Mutations in a minibinder against a DUF2017 domain-containing protein

Target: MAKAFKFGIKGITGYLEPAERELLRSLFDDVVSMLEPEERTNQDPLAALVGLDSAAREPSDRALRRLLPNVSKNDDAASLEFRRYTERSLRESKIGALKAASLGLDKDELVLTPADARHWSMALNDVRLVLAERLDIRDDEDAGHVHLMQDWSQAEDVESYLALVYNFTTWLQESLVQAMLQSLETRR

Starting binder: MSEANRKALEYIKDNIDELERYLRRRNGLDGGLLRYILEEMEIAEEEDDEEEFEEAFDIFQSLIF

In silico complex, binder last:
């Protein structure tokens, strides 16, 4: 039985059973694959000549657009004061966090340093962004419908299964963020 | 506290309701988490503790981006 993340004497701790670890490892690996650019494996010389770089092209996958939001549009000008990264650096940071979190899945019990906790928060967030796009979550009504799905037994189709995974990862991420905030409060 | 961090804090305070709606639309997270993070950033700013401010701000950015 999985246990939510919590802050205590050992720091930030959690517990995942083997099936849950395998599920998360698969999800983290899938998101890494989405984030890795195709130009790493194949670069078209003609595209390079005309000034088109695969890394400069906006992602065509809707899930990838959630993972790498384009913050240079009109609304983004209002948010520039707190943005601390480029698209390339954000992509690299997300890949690094996903891989770091995946390494922690070799054990049932999780004991997270502050850096581990940040990696896990980013990794869970990215998994949930991909799931939210596949579940077509657009507003509070859609999110409310997905959160009502809590029965793992006899998930009848892919969408019901995805909703249960989304709710599970939501539960993990919310508990983790609360534990991280409690850790900050204790240290001041 | 750096000018960039003070500007970021003021922006978040002025726009917290919109940011909460954005977080809910983006991935369905409880917007109340942003208010807890904002509280930690405000305390860190009042205490002139830039390291603690940036830790809280990193959590904020992990949820928004």
């Amino acid at each position: 039985m999985a246990k939510a993340f919590k802050f205590g004497i050992k720091g930030i701790t959690g517990y995942l059973e083997p099936a849950e670890r395998e599920l998360l490892r698969s999800l983290f690996d899938d998101v890494v694959s989405m984030l890795e650019p195709e130009e790493r494996t194949n670069q078209d010389p003609l595209a390079a000549l005309v000034g088109l770089d695969s890394a400069a092209r906006e992602p065509s996958d809707r899930a990838l657009r959630r993972l790498l939001p384009n913050v240079s549009k009109n609304d983004d000008a209002a948010s520039l004061e707190f943005r601390r990264y480029t698209e390339r650096s954000l992509r690299e940071s997300k890949i690094g966090a996903l891989k770091a979190a995946s390494l922690g899945l070799d054990k049932d019990e999780l004991v997270l340093t502050p850096a581990d906790a940040r990696h896990w928060s980013m990794a869970l967030n990215d998994v949930r962004l991909v799931l939210a796009e596949r579940l077509d979550i657009r507003d509070d009504e859609d999110a409310g419908h997905v959160h009502l799905m809590q029965d793992w037994s006899q998930a009848e189709d892919v969408e019901s299964y995805l909703a249960l995974v989304y709710n599970f990862t939501t539960w993990l991420q919310e508990s983790l963020v609360q534990a991280m905030l409690q850790s900050l409060e204790t240290r001041r | 506290m750096s000018e960039a961090n003070r500007k970021a804090l003021e922006y978040i305070k002025d726009n917290i309701d919109e940011l909460e709606r954005y977080l809910r639309r983006r991935n369905g997270l409880d917007g109340g988490l942003l208010r807890y993070i904002l509280e930690e950033m405000e305390i860190a700013e009042e205490e002139d503790d830039e390291e603690e401010f940036e830790e809280a701000f990193d959590i904020f950015q992990s949820l928004i981006f």

The three-helix binder lay across a mostly helical site. Its first helix reached the target's R66, R128 and Y166, its second and third met a hydrophobic stretch from V177 to L184, and several aromatic side chains gathered around the target's loop residue F82. Positions up to 65 below belong to the binder, and higher numbers to the target. All structures and binding effects were computed, not measured, and may be mistaken.

Variant 1 made R24→N and F65→Y in the starting binder, and predicted binding was stronger. On the first helix, N24 replaced a salt bridge to target D140 with a hydrogen bond. At the C-terminus, Y65 stayed against Y85 and L90 and added hydrogen bonds to the backbone of S79 and R83. A hydroxyl plausibly suits this loop's exposed backbone, though neither mutation was tested alone. This became the working design.

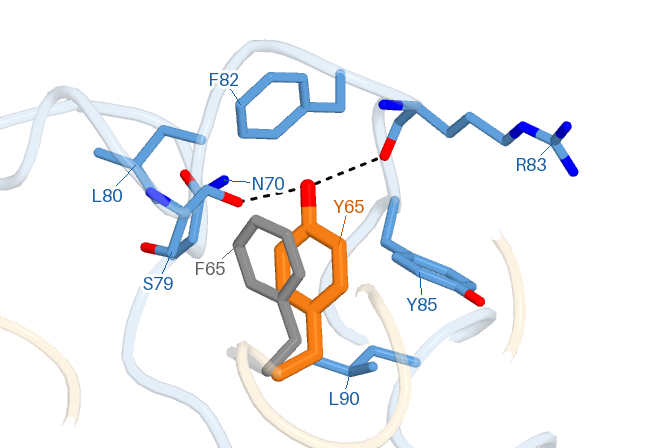
F65→Y near target S79, R83, Y85 and L90, with the old side chain gray, the new one orange and the target blue. Dashes in these pictures mark polar contacts in a single prediction; only those that persist from model to model count as bonds in the text.

Variant 2, R25→K with L33→V, had weaker predicted binding and was dropped. K25 lost the arginine's salt bridge to target D76 and only grazed R138. On the second helix, the shorter V33 touched V177 where leucine had reached E174.

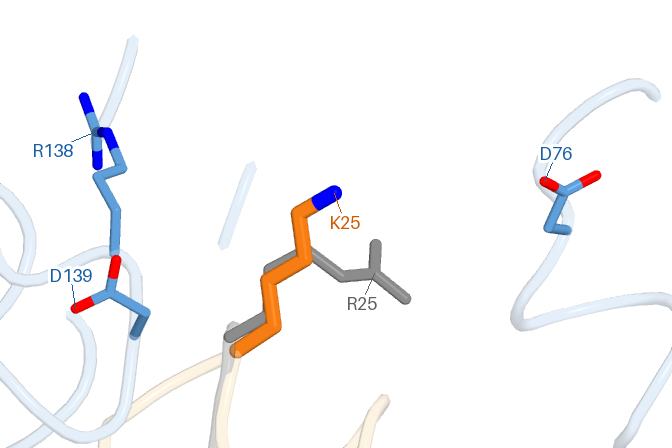
R25→K near target D76, R138 and D139.

With L33→M and E47→K in variant 3, predicted binding fell below that of the working design. M33 lay against target S121 instead of E174. Position 47 went from brushing R188 to having no lasting contact, and a positive charge may be unwelcome near that arginine.

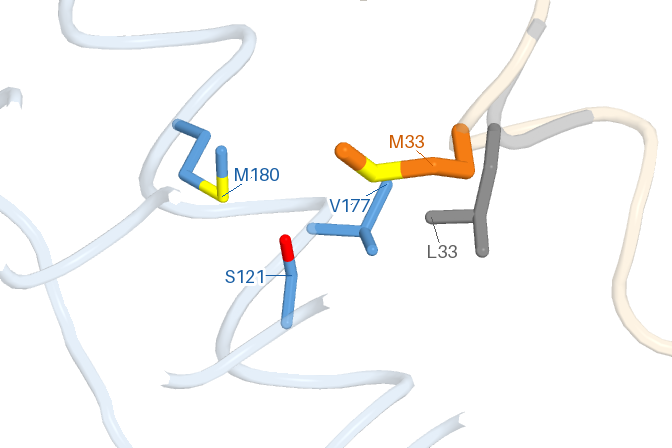
L33→M near target S121, V177 and M180, with the old binder overlaid on the new pose.

Variant 4 combined R26→Q and F57→G, which weakened predicted binding. R26 had hydrogen-bonded with the backbone of target R66 and rested on P69 and L129, whereas Q26 merely skimmed Y166. Glycine removed the third helix's ring from F82 and R83, and may also have loosened that helix. The binder moved on the target, and the pair was discarded.

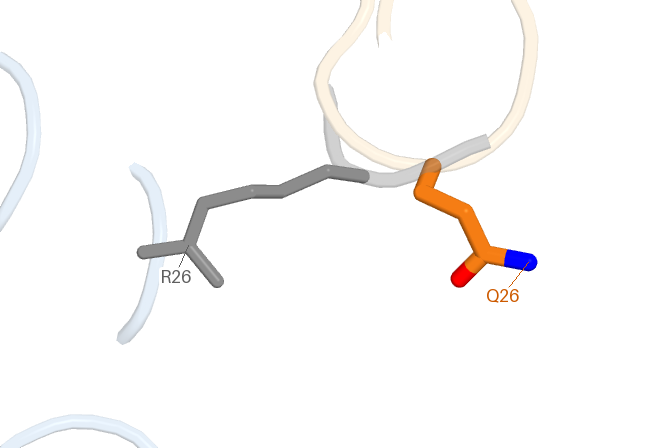
R26→Q, with the old binder overlaid on the new pose and no target residue near enough to draw.

R25→Q and D58→W, in variant 5, gave weaker predicted binding and were not kept. Q25 lost the salt bridge to target D76. On the third helix, W58 lay against R118 and M122 but gave up the aspartate's salt bridges to R83 and R118. The added bulk apparently did not make up for the lost charge pairs.

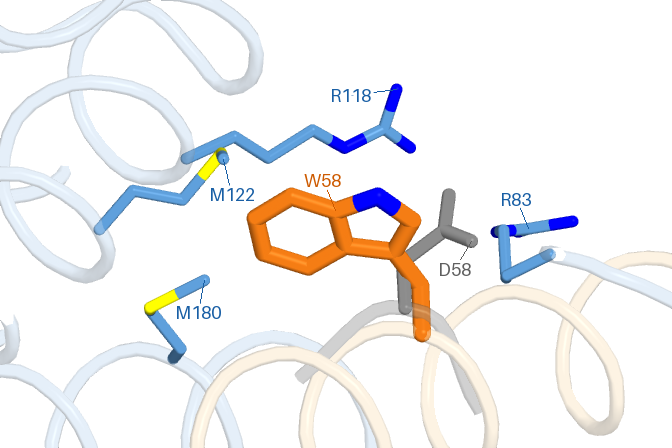
D58→W near target R83, R118, M122 and M180.

Variant 6 carried N27→S and S62→T, and predicted binding grew stronger. S27 let go of target N125 and L129 but retained its backbone hydrogen bonds to R128 and Y166. T62 kept the hydrogen bond to S121 and added packing against S121 and M122, so its extra methyl group may have filled spare room. Both entered the working design.

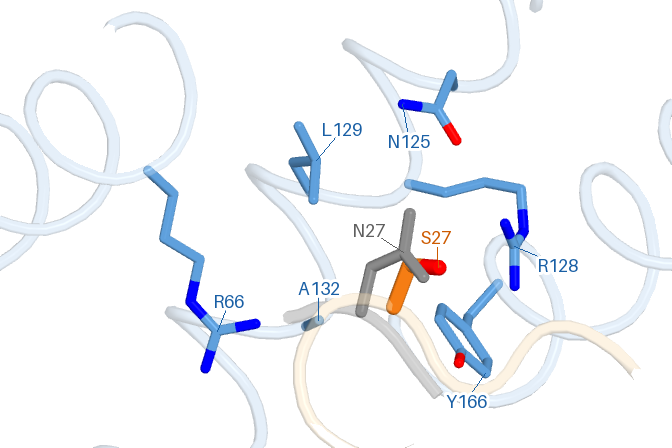
N27→S near target N125, R128, L129 and Y166.

For variant 7, I37→V with D58→K, predicted binding was weaker. The binder settled differently, with V37 out of reach of target L181 and K58 away from R118, only brushing Y85. Repulsion between lysine and arginine was a plausible cause. The working design stayed as it was.

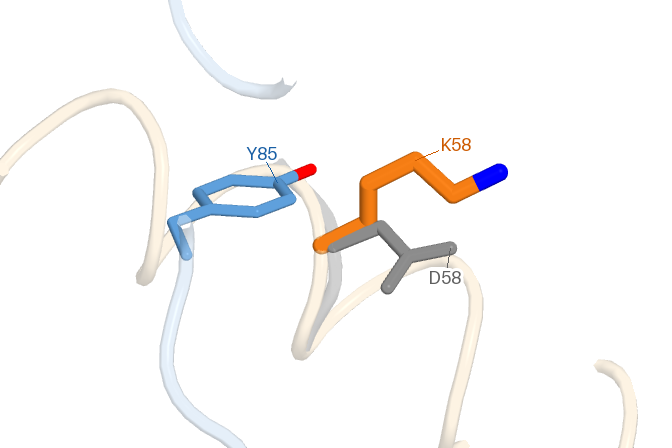
D58→K near target Y85, with the old binder overlaid on the new pose.

Variant 8 introduced E18→Q and E55→L and left predicted binding about the same. Position 18 had hardly met the target. L55 kept contact with L184 and traded a salt bridge to R187 for packing against it. Binder E51 picked up that salt bridge, perhaps covering the loss. Neither mutation was adopted.

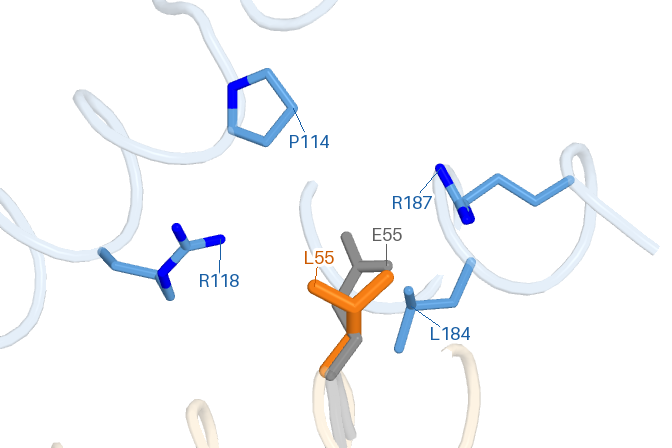
E55→L near target L184 and R187.

Variant 9 brought together E18→V, L19→E, L33→I and E40→R, and predicted binding was far weaker. V18 made no stable contact, E19 lost the leucine's contact with target A78, and I33 left E174 and only grazed V177. On the second helix, R40 turned a salt bridge with R188 into a meeting of like charges. That reversal was a natural suspect, but any of the four could have contributed, and all were dropped.

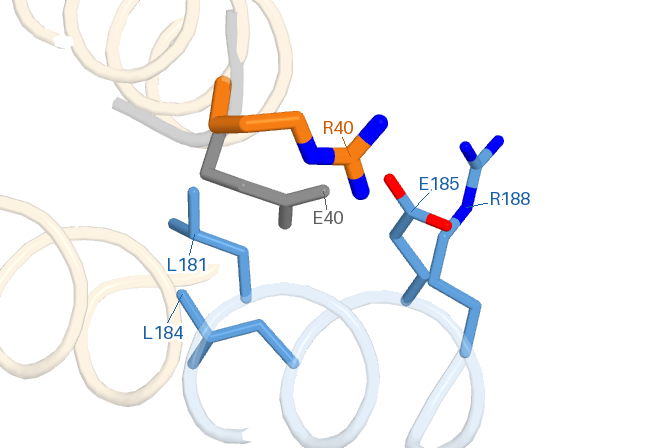
E40→R near target L181, E185 and R188.

L19→I, I37→V, E52→L and D58→E made up variant 10, whose predicted binding was stronger. I19 touched target L80 instead of A78. V37 held on to L181 this time, suggesting that valine alone had not sunk variant 7. On the third helix, L52 gave up a salt bridge to R188 but lay against both it and L184, extending the hydrophobic contact. The longer acid E58 formed a salt bridge with R118, which D58 had by then only been touching. All four joined the working design.

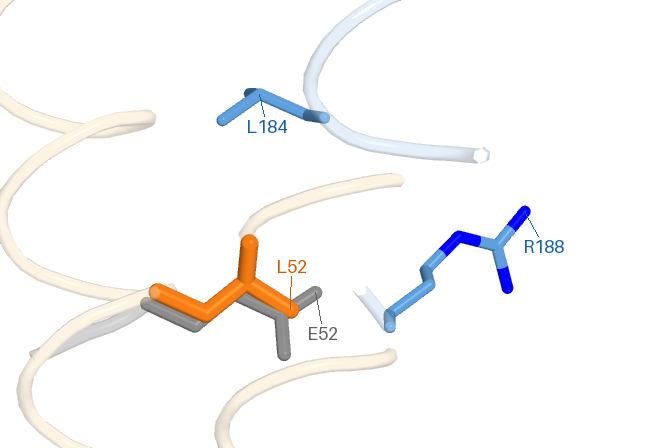
E52→L near target L184 and R188.

Variant 11 paired Y22→W with Q61→L, and predicted binding weakened. On the first helix, W22 met target R66 and L67 rather than A77, A78 and L80. L61, on the third, found new contacts with F82, Y85 and L90. However, the binder was displaced and R26 lost a backbone hydrogen bond to R66, so the new packing may have come at the expense of the existing fit. The variant was set aside.

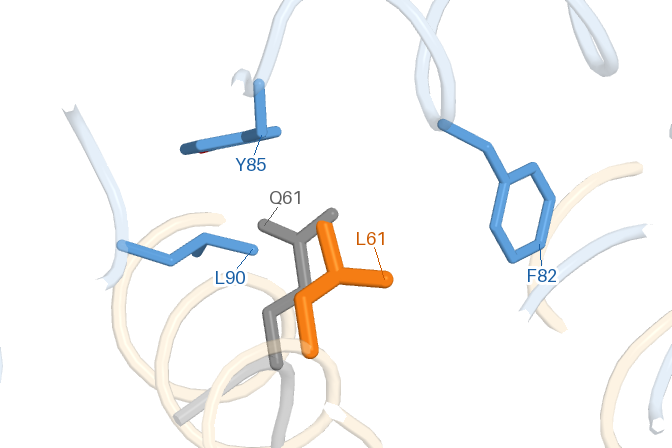
Q61→L near target F82, Y85 and L90, with the old binder overlaid on the new pose.

Y36→S and Q61→E, tried in variant 12, strengthened predicted binding. Position 36 only skimmed target L181 with either side chain. E61 formed a salt bridge with R83 where glutamine had had no regular partner, a likely but unisolated source of the gain. Binder N24 meanwhile lost touch with D140, so that contact seemed dispensable. This became the working design.

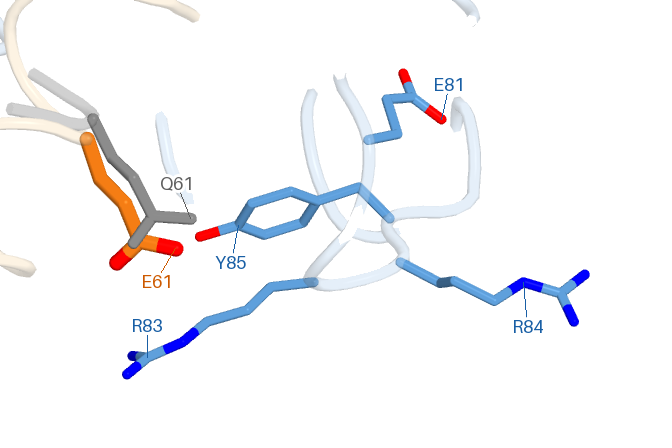
Q61→E near target R83, R84 and Y85.

Variant 13 held S27→K, E58→S, E61→K and I64→V, and predicted binding came out much weaker. K27 kept its backbone hydrogen bonds and touched target L129, but placed a positive charge near R128. S58 reduced the salt bridge with R118 to a hydrogen bond, K61 lost the one with R83, and position 64 remained marginal. The binder changed position, probably in part because the mutations made it more positive against an arginine-rich surface. None was retained.

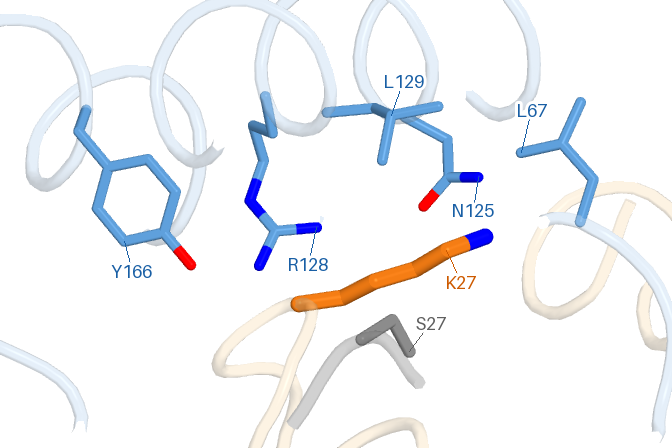
S27→K near target N125, R128, L129 and Y166.

With Y11→K and E55→A in variant 14, predicted binding was essentially unchanged, as was the working design. On the first helix, K11 still touched target F82 and added hydrogen bonds to the backbone of S79 and E81. A55 kept L184 but lost the salt bridge to R187. Binder E54 replaced E61 as the partner of R83, so gains and losses may have balanced.

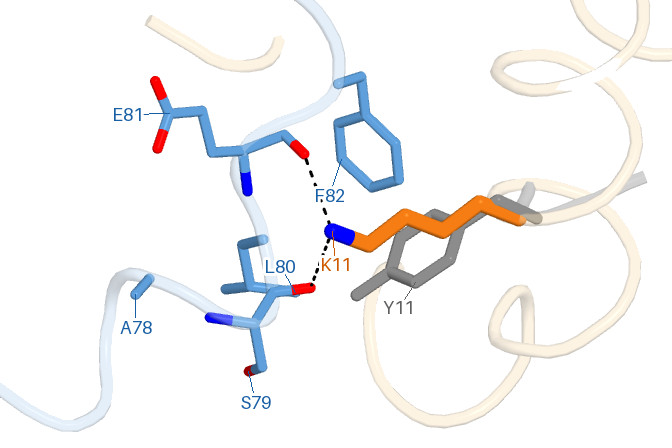
Y11→K near target S79, E81 and F82.

Variant 15, I19→A with L33→S, weakened predicted binding and was discarded. The small, polar S33 lost the leucine's packing against target E174 and V177, and binder E61 lost its salt bridge. Position 19 had no persistent target contact before or after, so interface contacts did not explain any effect there.

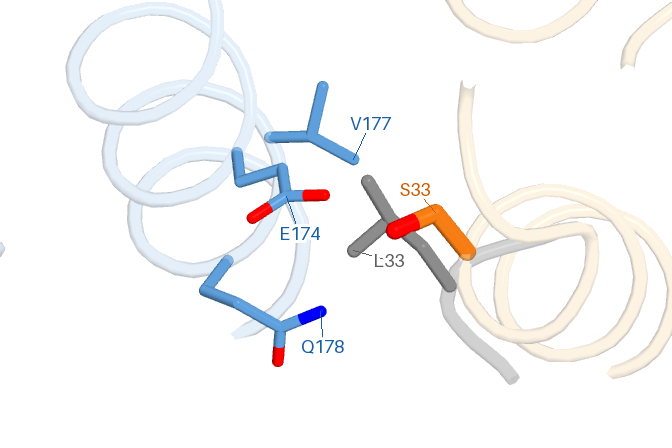
L33→S near target E174, V177 and Q178.

The best design overall was variant 12, carrying L19→I, R24→N, N27→S, Y36→S, I37→V, E52→L, D58→E, Q61→E, S62→T and F65→Y. Its predicted binding was far stronger than the starting binder's, and its interface was modelled with confidence.

Final binder: MSEANRKALEYIKDNIDEIERYLNRRSGLDGGLLRSVLEEMEIAEEEDDEELFEEAFEIFETLIY

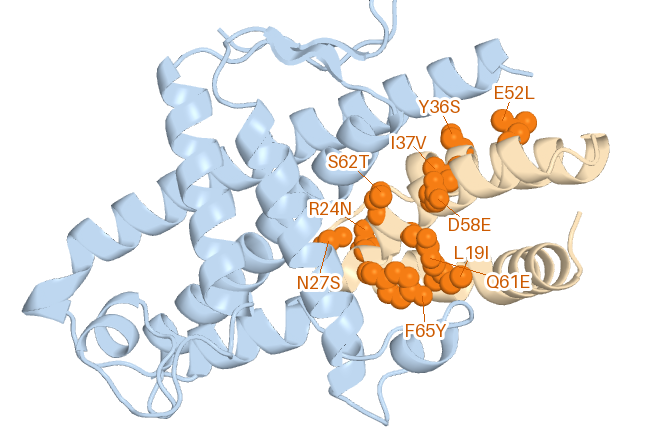
The final complex, with the target pale blue, the binder pale orange and side chains that differ from the start shown as orange spheres.

The predictions favored a binder that met this target's arginines with acids and covered its hydrophobic patches, although every mutation was judged in company. Glutamates at binder positions 40, 58 and 61 paired with target R188, R118 and R83. Position 55 tolerated leucine or alanine, and binder E51 could also serve R187. Aliphatic side chains at 33, 37, 52 and 59 covered the stretch from V177 to L184, and every variant that replaced L33 had weaker predicted binding.

Binder A8, Y11, I12 and F57 surrounded target F82, with lysine tolerated at 11, while Y65 offered a ring for Y85 and L90 and hydrogen bonding to the loop backbone. R26 and a small polar residue at 27 held the first helix to R66, R128 and Y166, and threonine at 62 suited S121 and M122. The predictions argued against positive charge at 27, 40, 58 or 61, against giving up R25, R26 or F57, and against added hydrophobic bulk that cost a salt bridge at 58 or displaced the binder.